# Recognizing a HIT domain with a helical minibinder

A surface that mixes charges, hydrophobic side chains and exposed backbone poses a problem of balance: a partner gains by covering nonpolar groups, but pays for any polar group it strips of water and leaves unpaired. The HIT domain-containing protein from the Microgenomates group presents such a site, built largely from loops, to a 90-residue minibinder.

Target sequence: MDDCVFCRVVKGEEKAEIIRKTENFIVFKDINPQAAIHFLIVPTSHIKDITEIKDELWKEIKDVSVLLAREKSLKGFKLIHNAGDAAAIPHMQVHFLGDVTPERAT

Starting binder sequence: MSREEVLEDFLRRNPGLSSNVQRALYFLLRFVRQQRRELRERNRGGSEEEKRRNEEEYERRIERYIRRNAASEGTRRTMEELFEEFKRRQ

Backbone model:
Amino acid sequence: MDDCVFCRVVKGEEKAEIIRKTENFIVFKDINPQAAIHFLIVPTSHIKDITEIKDELWKEIKDVSVLLAREKSLKGFKLIHNAGDAAAIPHMQVHFLGDVTPERAT
Amino acid sequence: MSREEVLEDFLRRNPGLSSNVQRALYFLLRFVRQQRRELRERNRGGSEEEKRRNEEEYERRIERYIRRNAASEGTRRTMEELFEEFKRRQ
């Protein structure tokens, strides 16, 4: 039985369009994109949200977000993280939304 | 109606669902489709009793998936509602 959908993505058991994979996190395209560029940055370990993340991993997520913006030549981007009861899936994800402006909601 | 069409109809009837919940529903759809394919393979050449047992296991797998992949009671109930729609339409 497969437990967590994002753990399954990390293990290659759930199909996903992988953008980047490291030891500590994976970046893949969101199955339900809300912007022209919408990636999920997901820790490889099963942690529920930002309340459980270690500083080192949080820095890595920030660094990859800036790298992605540069690689895509984005003029603007958003990072969104939903914690606690604001989350739908109980495995931490940081949404990277590229090519967005303040006049448009996500 | 395909399961994709069932989900799209469900979303139209529930326009207040956030994109985060919708994401969980899209993953549920993919899991259900995968499990239905596996069920069909397990049932090939099987007796009616074997098919009944396999159907029960399939439903337990989906229920377990929903429990493990819903961070809140509201998301869990929404996923369960969609699965009931899938069952009604199969």

All structures and shifts in binding described here are computed predictions, unconfirmed by measurement. Each variant is compared with its parent, the best design up to that point, and a change is carried forward only where stated.

## S19N

The interface after S19N, in binder helix 2, is predicted to be less stable. Serine lies against target Q34 and makes a backbone hydrogen bond with target N32. Asparagine hydrogen-bonds to Q34 but loses the N32 link, and binder F27 leaves target E14. New bonds from binder N20 to target N82 and A86 apparently do not compensate.

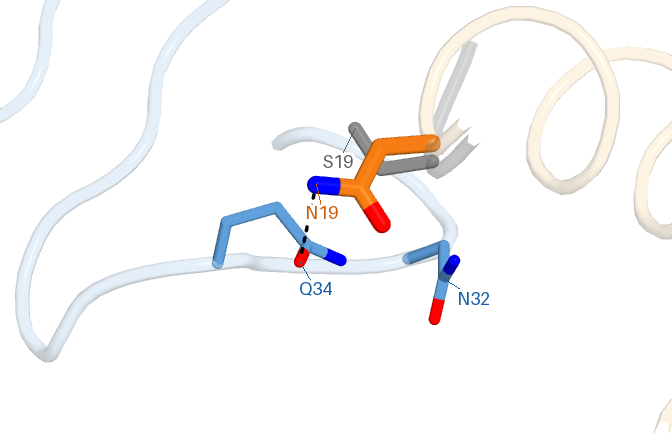
S19N beside target N32 and Q34, with the old side chain gray, the new one orange and target residues blue. Each close-up shows one of several predicted models, with close polar atoms joined by dashes; the text counts only contacts that most of the models share.

## R23I

Following R23I in helix 2, the target is expected to be bound about as well as by the parent. Isoleucine gives up arginine's salt bridge with target D30 but still rests against that residue. Binder N20 gains contacts with target A86 and A88, while other helix 2 contacts lapse. The salt bridge seems dispensable.

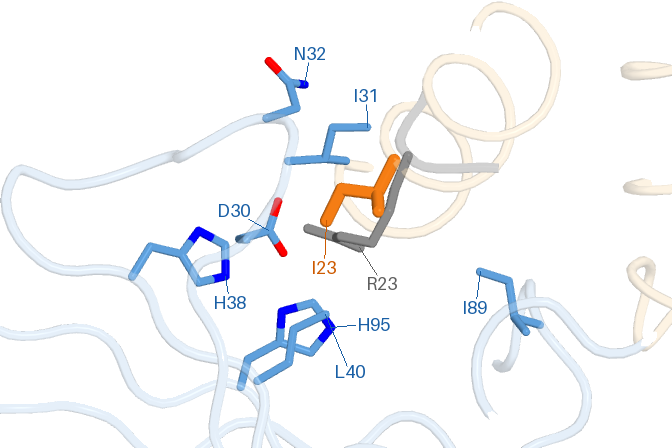
R23I amid target D30, I31, I89 and H95.

## F27V

F27V, also in helix 2, is computed to be strongly unfavorable. Phenylalanine reaches target V5, F6, E14, I31 and I89, a mostly hydrophobic patch. With valine, the binder cannot be placed reliably on the target. The short, branched side chain presumably fails to span the surface that the ring covers.

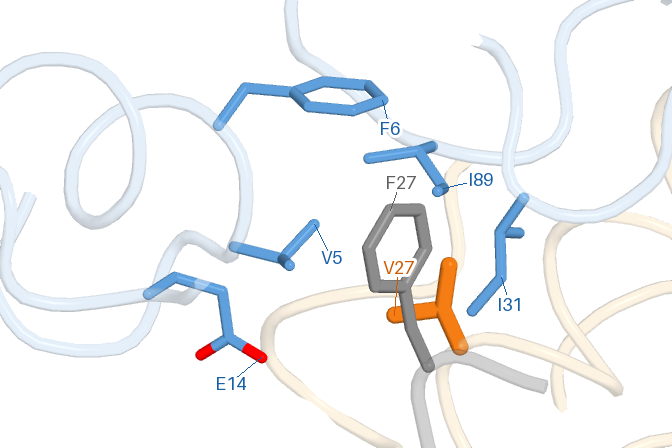
F27V with target V5, F6, E14, I31 and I89.

## A24M

The A24M variant is predicted to bind less strongly. Alanine and methionine both touch target I89 from helix 2, but with methionine, binder F27 loses I89, binder R30 stops packing against target K15, and binder T75 loses target A88. The extra bulk may push neighboring side chains away from their partners.

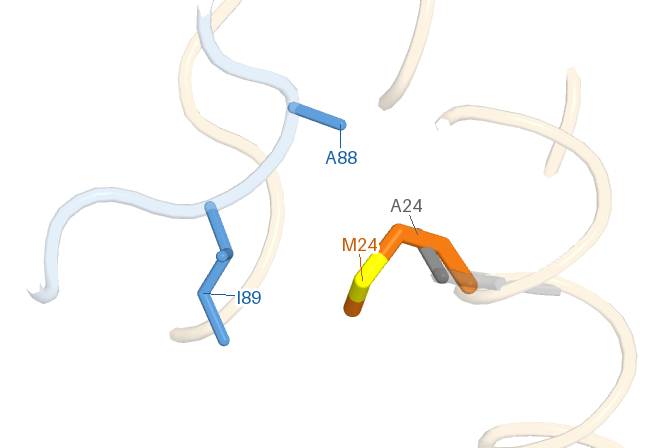
A24M next to target A88 and I89.

## R30K

After R30K in helix 2, the modelled interface is about as stable as before. Arginine forms a salt bridge with target E14, donates a hydrogen bond to the backbone of target K15, and lies along K15 and I31. Lysine shifts its packing to E14 and keeps both polar interactions, which likely explains the even exchange.

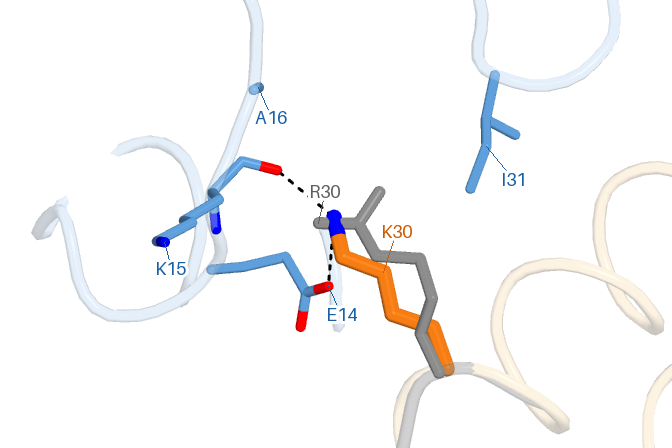
R30K with target E14, K15, A16 and I31.

## A71P

Following A71P, in the loop between binder helices 3 and 4, predicted binding is far worse than the parent's. Alanine nestles against target A87, A88, I89 and P90, and its backbone hydrogen-bonds to that of A88. No dependable bound arrangement emerges for proline. It is bulkier, restricts the backbone and lacks an amide hydrogen, any of which could spoil so close a fit.

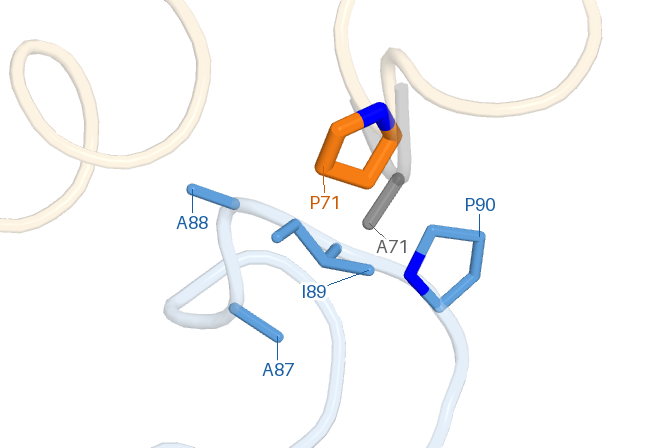
A71P at the target loop from A87 to P90.

## A71L

A71L is predicted to be highly unfavorable. Alanine's close contact with the target loop gives way to an uncertain placement of the binder. Leucine retains the amide hydrogen that proline lacks, so limited room is the simplest explanation covering both changes.

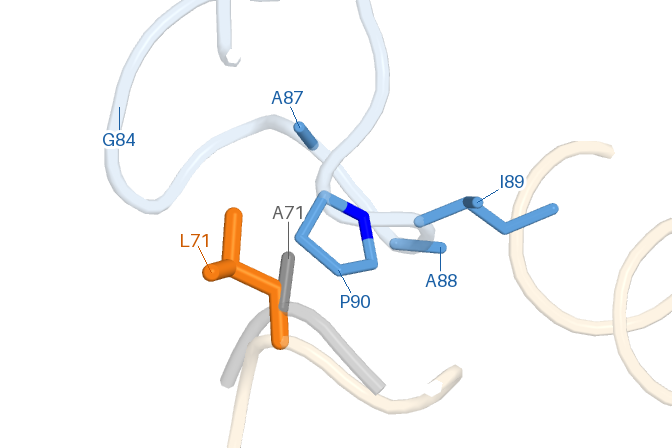
A71L near target G84 and A87 to P90.

## T75V

The T75V variant, altered in helix 4, is predicted to bind more strongly and becomes the parent. Both side chains rest on target A88. Valine replaces a hydroxyl with a methyl group at nearly the same size, which plausibly suits alanine's nonpolar side chain. The gain comes despite loss of the backbone hydrogen bond between binder S19 and target N32.

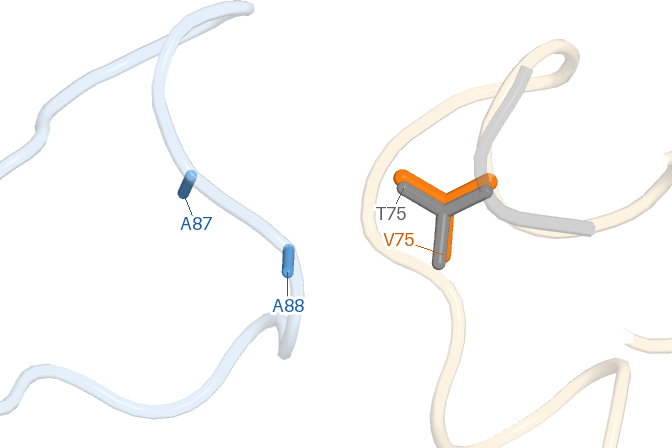
T75V beside target A87 and A88.

## F27D

The interface after F27D is computed to be far less stable. In this parent, the ring covers target V5, F6 and I31, whereas aspartate yields no trustworthy complex. Like valine it lacks the ring's reach, and it would also bring a charge onto a hydrophobic patch.

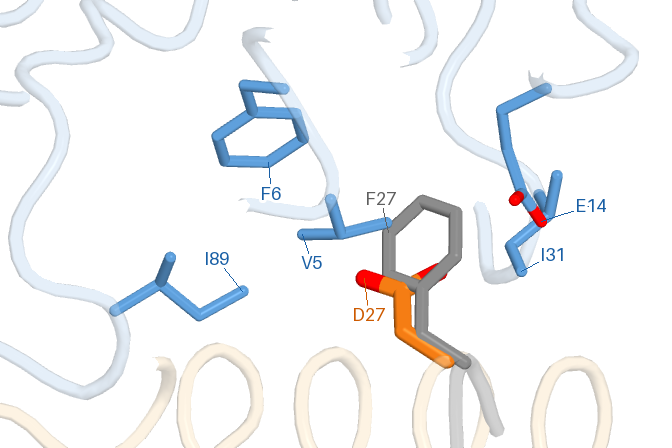
F27D with target V5, F6, E14, I31 and I89.

## R30M

Following R30M, the target is expected to be bound less well than by the parent. Methionine only grazes target E14 and I31, and arginine's salt bridge to E14 and hydrogen bond to target K15 disappear. A long, flexible side chain seems insufficient without a charged tip.

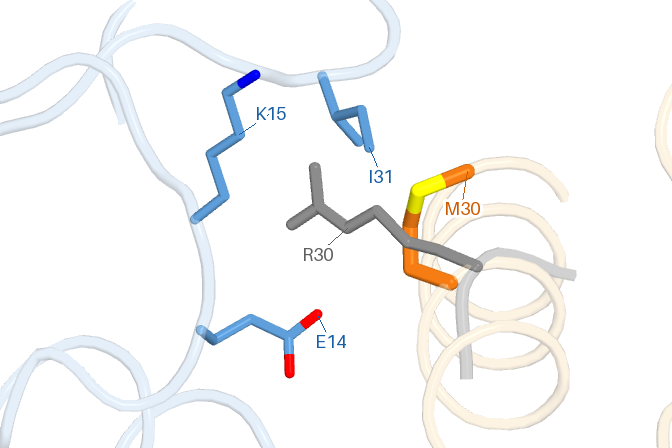
R30M facing target E14, K15 and I31.

## A71L with V75 present

A71L, now made in the parent carrying V75, is again strongly unfavorable in the prediction. Alanine still fits against target A87 through P90, while leucine leaves the binding mode unresolved. The nearby valine evidently does not relieve the presumed crowding.

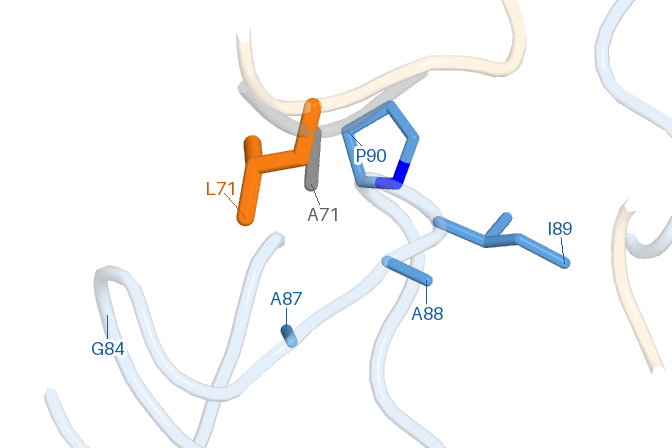
A71L alongside target G84 and A87 to P90.

## R30H

The R30H variant is predicted to bind less strongly. Histidine keeps the contact with target I31 but loses the polar links to target E14 and K15, and a new contact between binder R23 and target H95 does not offset this. Histidine is shorter and mostly neutral. Taken with lysine and methionine, it suggests a need for positive charge on a long side chain.

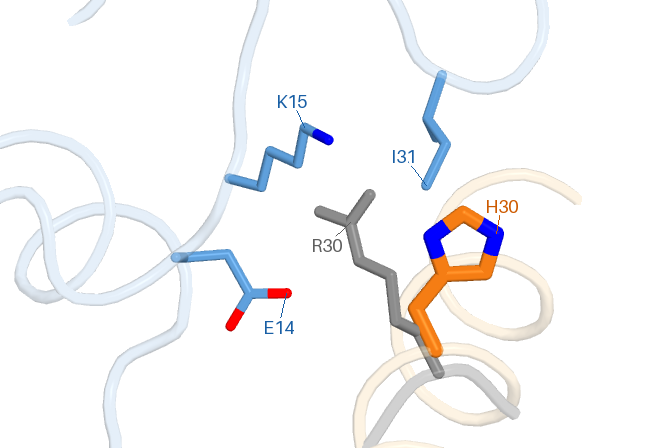
R30H with target E14, K15 and I31.

## F27Y

After F27Y, the modelled interface is more stable, and this variant becomes the parent. Tyrosine covers target V5, F6 and I31 just as phenylalanine does, preserving the aromatic ring that valine and aspartate lack. No hydrogen bond to the target appears for its hydroxyl, so the contacts leave the gain unexplained.

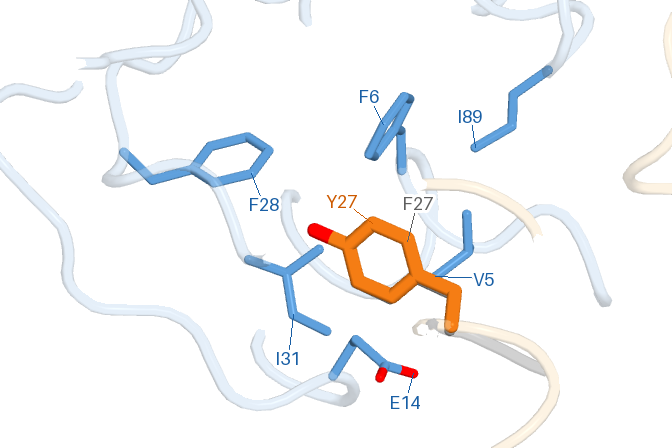
F27Y among target V5, F6, F28, I31 and I89.

## R68Y

Following R68Y in helix 3, the target is expected to be held about as well as by the parent. Arginine lies against target D3 and forms a salt bridge with it, while tyrosine touches target M1 and D3. Broader packing may balance the lost ion pair.

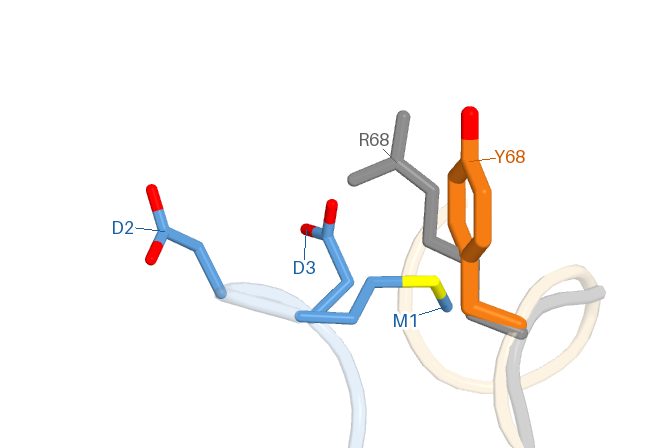
R68Y near target M1, D2 and D3.

## R23Q

R23Q is computed to be favorable and is carried forward. Arginine contacts target D30 and H95 and pairs with the charge of D30. Glutamine instead hydrogen-bonds to target D30 and Q93. Since isoleucine is also tolerated, charge seems to bring little net benefit, and an amide may satisfy these polar groups at a lower cost in lost hydration.

Other contacts shift too and may contribute. Binder N20 meets target A88, binder Y27 reaches target I89, and binder R68 bonds to the backbone of target D2, while binder R64, R68 and N69 lose contacts with target D3.

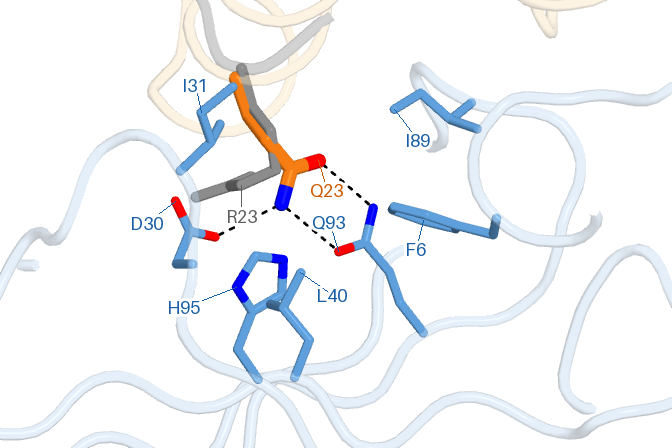
R23Q amid target D30, I89, Q93 and H95.

## N69I

The N69I variant, altered in helix 3, is predicted to bind much less strongly. Asparagine sits against target C4 and V5 and hydrogen-bonds to the V5 backbone. Isoleucine loses these contacts and merely brushes target A88. Its side chain cannot pair with a peptide group, which probably deprives this helix of an anchor.

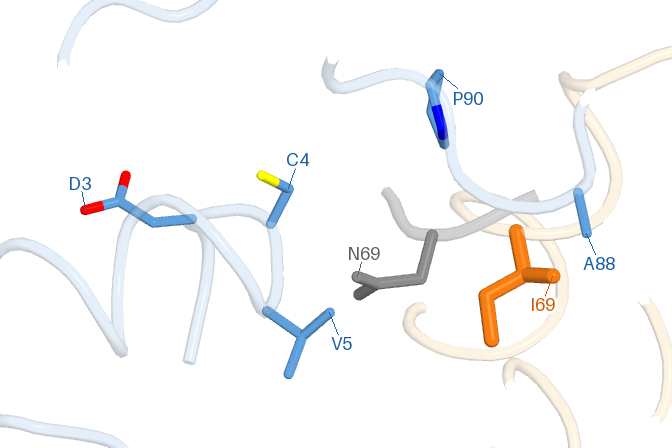
N69I with target D3, C4, V5, A88 and P90.

## T75V, F27Y and R23Q together

The best design of the series combines T75V, F27Y and R23Q. It is predicted to bind far better than the starting design, and its interface is modelled with confidence.

Final binder sequence: MSREEVLEDFLRRNPGLSSNVQQALYYLLRFVRQQRRELRERNRGGSEEEKRRNEEEYERRIERYIRRNAASEGVRRTMEELFEEFKRRQ

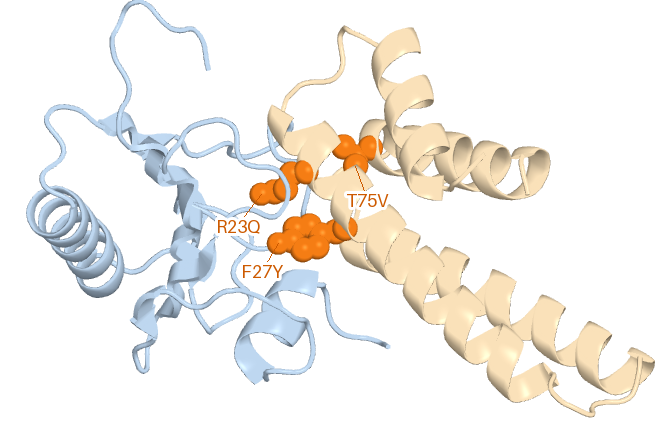
The whole final complex, with the target pale blue, the binder pale orange and the side chains changed by R23Q, F27Y and T75V as orange spheres.

## What this target asks of a binder

The predictions depend most on binder positions 27, 69 and 71. They favor an aromatic ring at 27, tyrosine above phenylalanine, over target V5, F6, I31 and I89. They also favor asparagine at 69 to pair with the backbone of target V5, and alanine at 71 to fit the target loop from A87 to P90.

Around these anchors, the predictions favor arginine or lysine at binder position 30 for target E14 and the K15 backbone, glutamine at 23 for target D30 and Q93, and valine at 75 against target A88. Binder position 68 accepts either arginine or tyrosine.

The binder changes they disfavor are small or acidic replacements for the ring at 27, added bulk at 24 or 71, proline at 71, isoleucine at 69, loss of the positive charge at 30, and asparagine in place of serine at 19.